# Design review: a minibinder against a DUF3052 domain-containing protein

The target was a DUF3052 domain-containing protein from Bacteroidota: MQETIKKFKFKDKGIVLNAPDSLEDKFVELGFETSLHKEDKSKNTLVFINNQKEYLDFLTNSLERIEDDSVLWFGYPKGTSKIKTDINRDTIRTTGEEFGITTVTAVSINETWSALRFRPIDKVGKR

The starting minibinder, 81 residues long: SPALSPEERERIRRRVKIGLEVLARLLGKPVLTPEEERAVRAARRLYQAWRRAERAGRPPVFSPEDRRDMRRLKRLYREMQ

The predicted pose of the binder on its target:
């Protein structure tokens, strides 16, 4: 788990949201919080999403609690996993673009989960 | 320009949020009508304008066209209920 967490490039301890129970315990052991703060925006965030509904719910209700151009990752089920889902890497990117964010890199969490890092669209197009 | 009151800021946030709810609902549909496609574009444009203002620490500025789009989105939202 510690080697996997290094791949996220978090600048400090972060917030992990909606993680599977088995993974949540591991993140908490490493000092991660599991809920957004009411007063402060999150600077290091990993959000697990199982499906489009969870993803849209976060984008609509919680994205405003994420610090602008901070470290933001969405964890999602791999295509080879047993988790039935209506999302994949491509739909996660295109839906996120409707909300002004787009993908910049991907990592594997484990055999079941992958993660995509997002940034504001206007920060990615400078190349 | 004078800062917005907390009530004015919340009113604007709620209007933009209605547009986001319409956007989220329509993104779940496999096929959109031309009117729905226009609603998606309007909701996205209004959200981005609001988000840019929030990122800059400034009150958002909405044109008469923007306010008309907010009203159209509110009507569509009510119809979806």
């Amino acid at each position: 788990m510690q080697e996997t967490i290094k791949k996220f490039k978090f600048k400090d301890k972060g917030i992990v949201l909606n993680a599977p129970d088995s993974l949540e315990d591991k993140f908490v052991e490493l000092g991660f919080e599991t809920s957004l703060h009411k007063e402060d925006k999150s600077k290091n965030t990993l959000v697990f999403i199982n499906n489009q509904k969870e993803y849209l719910d976060f984008l609509t209700n919680s994205l405003e609690r994420i610090e602008d151009d901070s470290v933001l990752w969405f964890g999602y089920p791999k295509g080879t996993s047993k988790i039935k889902t209506d999302i994949n890497r491509d739909t996660i990117r295109t839906t996120g673009e409707e909300f002004g964010i787009t993908t910049v890199t991907a990592v594997s969490i484990n055999e079941t989960w992958s993660a995509l890092r997002f940034r504001p669209i206007d920060k990615v197009g400078k190349r | 320009s004078p800062a917005l009151s907390p009530e004015e800021r919340e009113r604007i946030r709620r209007r933009v949020k209605i547009g986001l709810e319409v956007l989220a609902r329509l993104l779940g549909k496999p096929v959109l009508t031309p009117e729905e496609e226009r609603a998606v574009r309007a909701a996205r444009r209004l959200y981005q304008a609001w988000r840019r203002a929030e990122r800059a620490g400034r009150p958002p500025v909405f044109s008469p066209e923007d306010r008309r789009d907010m009203r159209r989105l509110k009507r569509l939202y009510r119809e979806m209920q």

All structures and outcomes here were computed, and none was confirmed by experiment.

## Step 1: L20E

Binder L20, in helix 1, had no assignable contacts because the starting design could not be placed reliably on the target. Relative to this first baseline, L20E was predicted to disfavor complex formation and was dropped. Placement remained uncertain, so no contact explained the result, although the charge may have spoiled a hydrophobic surface.

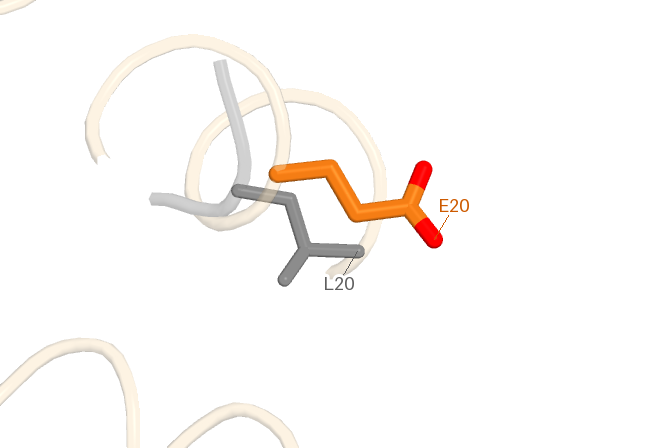
L20E, with the old binder laid onto the new pose: old side chain gray, new one orange, and no target residue (blue in other close-ups) near enough to draw. Here and below, any dashes link polar atoms that lie close in one sampled model; the text counts only contacts that most of the models share.

## Step 2: K17L/R51M

Binder K17 in helix 1 and R51 in helix 2, neither with a known partner, became hydrophobic. The pair yielded a looser predicted binder and was discarded. The complex was still ill-defined, and the two effects could not be separated.

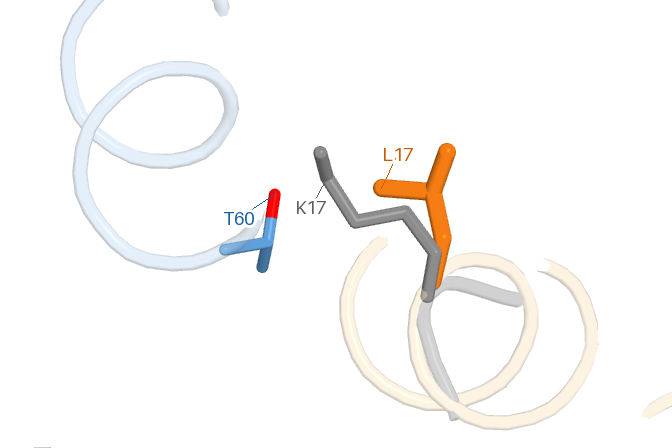
K17L near target T60, with the old binder laid onto the new pose.

## Step 3: A24V

A24V enlarged a helix 1 residue whose contacts were likewise unknown. The computed verdict was detrimental, and alanine stayed. No trustworthy pose emerged to explain this; valine's bulk or lower helix propensity may have mattered.

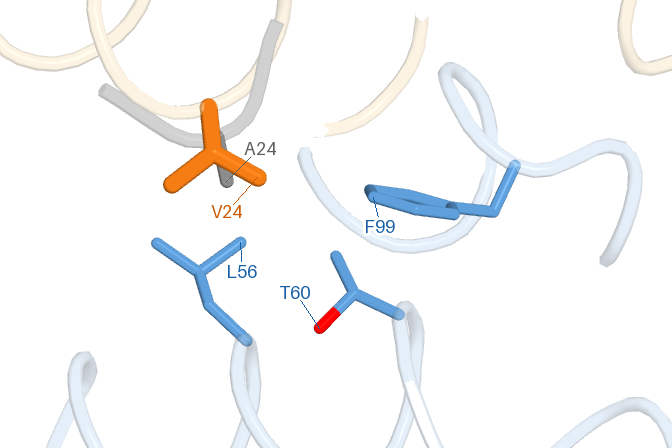
A24V with target L56, T60 and F99.

## Step 4: G28L

G28L added a side chain in helix 1, where glycine had no established contacts. With it, the binder was expected to bind more tightly, and it became the baseline. A credible pose now appeared, with binder L28 against target Q52, K53 and L56. Leucine probably supplied a hydrophobic anchor on this target helix.

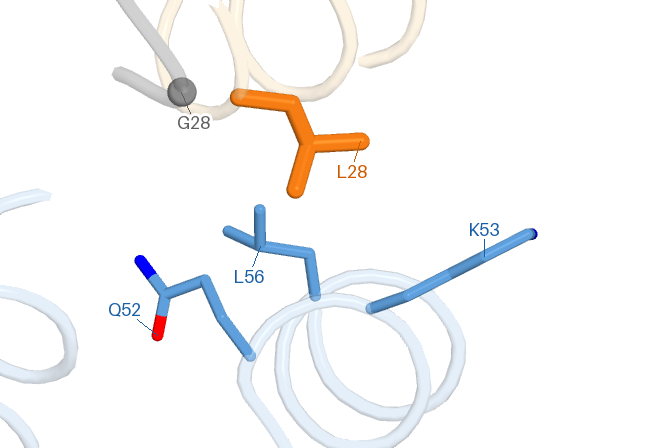
G28L with target Q52, K53 and L56.

## Step 5: R55Y

Binder R55, in helix 2, lay against target D68 and formed salt bridges with D68 and D122. Predicted affinity after R55Y was essentially unchanged, and arginine was retained. Tyrosine still touched D68 but lost both bridges, suggesting that they added little net benefit or that ring packing compensated.

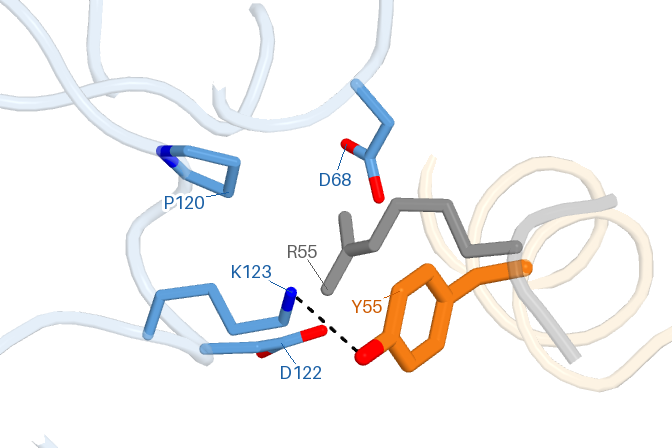
R55Y with target D68, P120, D122 and K123.

## Step 6: L46Q/Y47N

In binder helix 2, L46 had no consistent target contact, while Y47 rested on target F99. Relative to the baseline, L46Q/Y47N seemed in the prediction to favor complex formation, and both were carried forward.

Binder N47 hydrogen-bonded to the backbone of target F99, Q46 found no steady partner, and binder E21 gained contact with target T60. The hydrogen bond was a plausible cause, but this step did not isolate it.

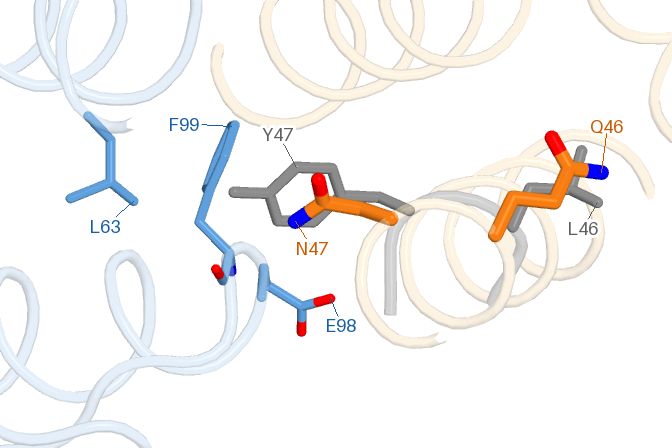
L46Q/Y47N with target L63, E98 and F99.

## Step 7: A49E

Binder A49, in helix 2, made no lasting contact with the target. A49E yielded a much tighter predicted binder and joined the baseline.

E49 had no regular partner either, and the only addition was a potentially repulsive approach between binder R55 and target K123. The contacts therefore did not explain the gain. Glutamate may have stabilized this arginine-rich helix or tempered its positive charge.

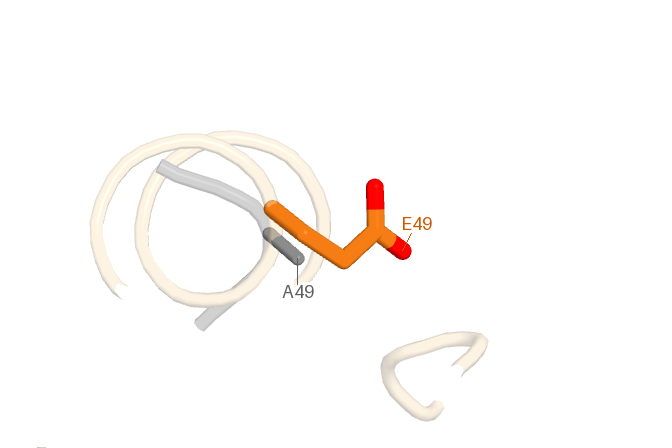
A49E, with no target residue near enough to draw.

## Step 8: K17N/R52H

Binder K17 touched target T60 and N61 and hydrogen-bonded to N61, while R52, in helix 2, formed a salt bridge with target D122. The computed verdict on K17N/R52H was strongly detrimental, and the baseline stood.

N17 kept only T60, and H52 had no stable contact. The binder shifted: its L27 and L28 left target L56, its L23 left F99, and L28 met target D86 and T91. Either shortened side chain could have unsettled the pose.

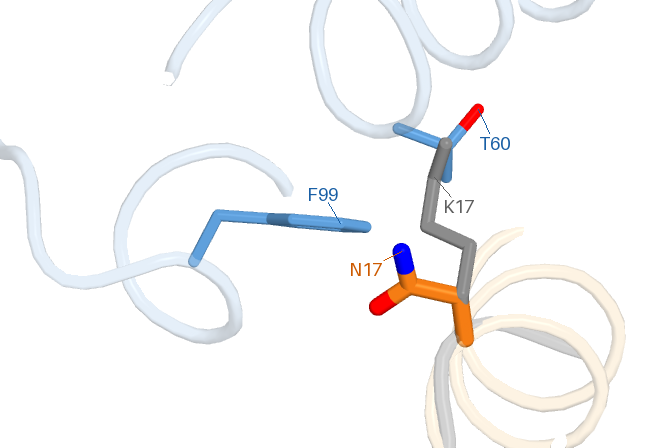
K17N with target T60 and F99, with the old binder laid onto the new pose.

## Step 9: A24W

In the baseline, binder A24 sat against target L56. With A24W, the binder was expected to bind far less tightly, so the mutation was rejected. The variant had no reliable placement, probably because the indole could not fit where a methyl group had.

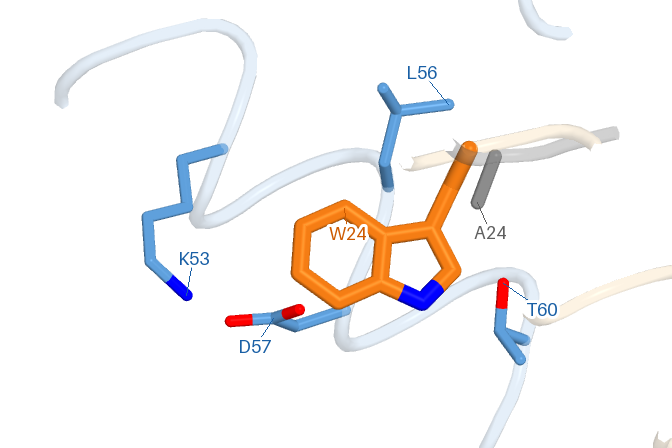
A24W with target K53, L56, D57 and T60.

## Step 10: L28G

This reversion removed the binder leucine that now contacted target Q52 and L56. Predicted affinity was greatly reduced, and leucine stayed.

Glycine made no steady contact, binder L27 lost target L56, and binder K17 lost T60. A new salt bridge from binder R51 to target D68 did not compensate. L28 apparently helped seat the rest of helix 1.

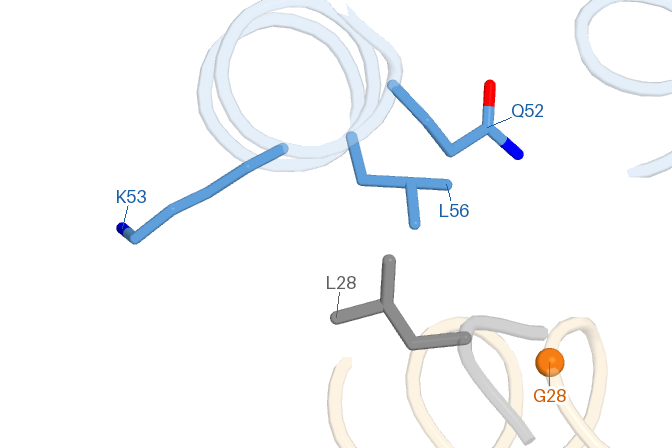
L28G with target Q52, K53 and L56.

## Step 11: R51P

Binder R51 only grazed target L63, D68, F99, G100, I101 and P120. Relative to the baseline, R51P was predicted to strongly disfavor complex formation and was dropped. No dependable pose remained. Proline probably disrupted helix 2, so the result said little about the need for arginine itself.

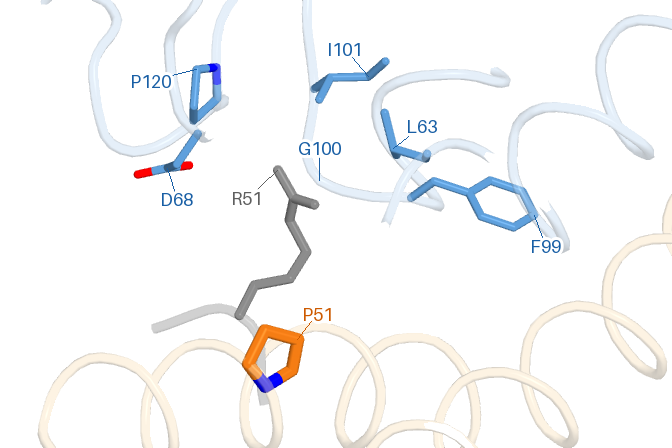
R51P laid onto the earlier design's pose, with target L63, D68, F99, G100, I101 and P120.

## Step 12: L28G/N47Y

Two binder residues reverted: L28, which touched target Q52 and L56, and N47, which bonded to the target's F99 backbone. Together the mutations yielded a much looser predicted binder, and neither was kept.

The binder could no longer be placed with confidence. L28G alone had been very costly but had preserved a pose, hinting that N47 helped orient the binder.

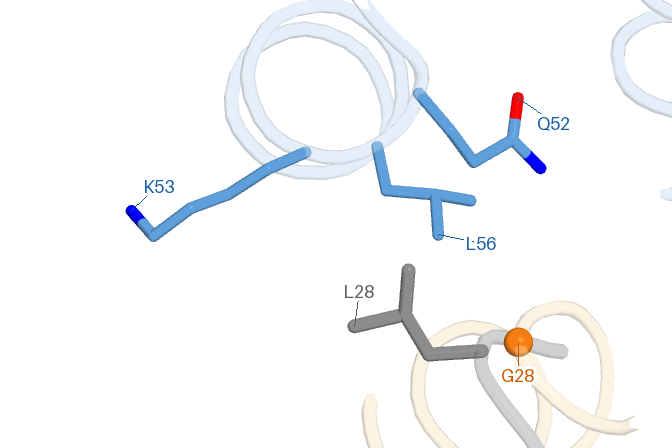
L28G from the double mutation, with target Q52, K53 and L56.

## Step 13: K17A

K17A truncated the binder lysine that reached target T60 and N61. The computed verdict was highly detrimental, and lysine was retained.

Alanine held neither contact; binder E21 also lost target T60, and binder R44 stopped packing against target E98. Lysine's length and hydrogen-bonding tip probably both mattered, consistent with the paired mutations in steps 2 and 8.

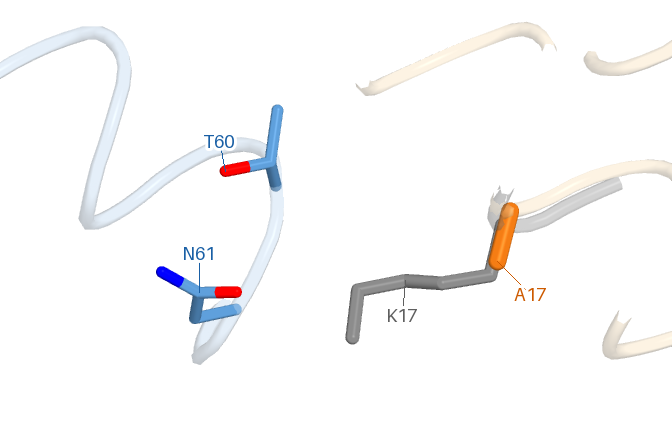
K17A with target T60 and N61.

## Step 14: A24Y

A24Y placed a phenol ring where the binder's alanine met target L56. The variant was expected to bind much less tightly and was set aside.

Y24 contacted target L56, D57 and T60 and hydrogen-bonded to D57, and binder L27 and L28 gained contacts too. However, binder K17 lost its packing against target T60 and N61, and E21 lost T60. Bulk here apparently displaced useful neighbors, in keeping with the valine and tryptophan results.

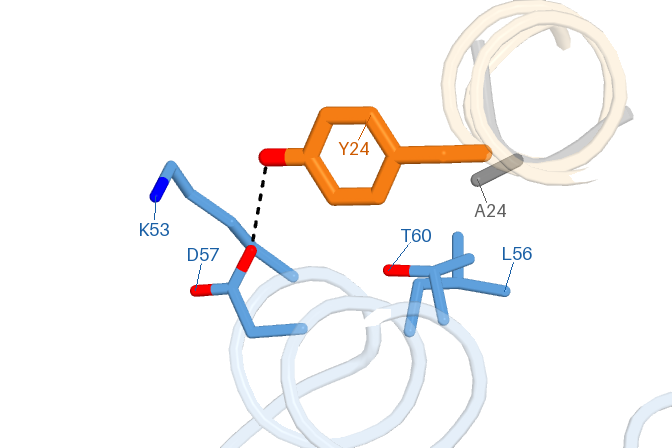
A24Y with target K53, L56, D57 and T60.

## Step 15: E21Q

E21Q neutralized a helix 1 glutamate that lay against target T60. Modelled affinity fell sharply, and glutamate stayed.

Q21 only brushed target T60 and N61, while binder K17 abandoned both for a salt bridge with target E64. The charge of E21 may have held the lysine in position from one helical turn away.

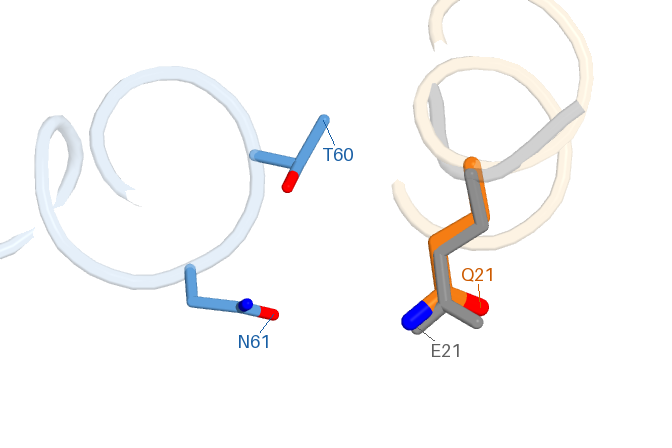
E21Q with target T60 and N61.

## Step 16: L27R

Binder L27, in helix 1, contacted target L56 and E98. Relative to the baseline, L27R was predicted to disfavor complex formation heavily and was not adopted.

Arginine still touched L56 and formed a salt bridge with E98, while binder L28 gained target K53. The contacts did not readily explain the loss; placing a charge beside hydrophobic L56 may have cost more than the bridge returned.

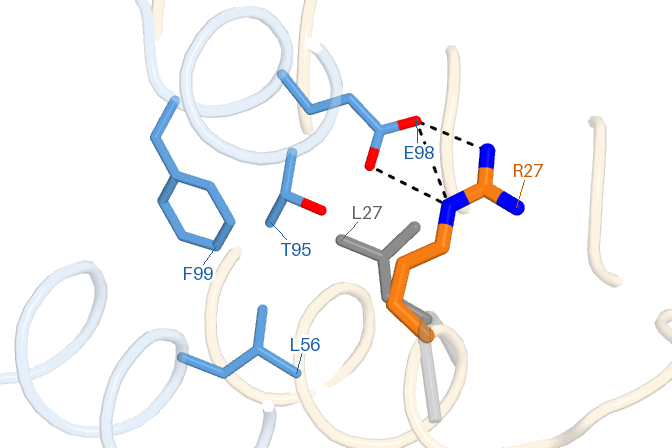
L27R with target L56, T95, E98 and F99.

## The resulting design and what the target favored

The best design came from step 7, carried G28L/L46Q/Y47N/A49E, and was predicted to bind far better than the start.

Its sequence: SPALSPEERERIRRRVKIGLEVLARLLLKPVLTPEEERAVRAARRQNQEWRRAERAGRPPVFSPEDRRDMRRLKRLYREMQ

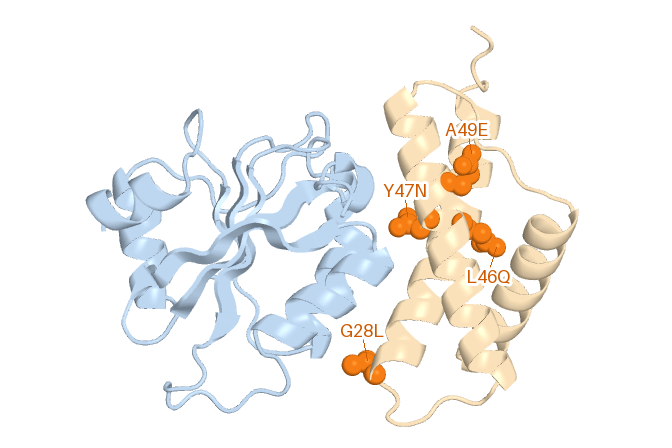
The final complex, with the target pale blue, the binder pale orange and side chains differing from the start as orange spheres.

The predictions favored a hydrophobic face on binder helix 1 against target L56: leucines at 27 and 28, and a small alanine at 24. Binder L20 and L23 extended that face to target F99. Beside it, they favored a long, basic K17 at target T60 and N61, supported by an acidic E21.

On helix 2, they favored E49, despite its lack of steady contacts, and the Q46/N47 pair, with N47 bonding to the target's F99 backbone. Binder R13, R44 and R52 formed salt bridges with target E64, E98 and D122, respectively, though none was tested alone; R55 tolerated tyrosine.

The predictions argued against bulk at binder position 24, glycine at 28, glutamate at 20, arginine at 27, proline at 51, shortening K17 and neutralizing E21. New hydrogen bonds or salt bridges did not make up for disturbing the fit along target L56, T60 and N61.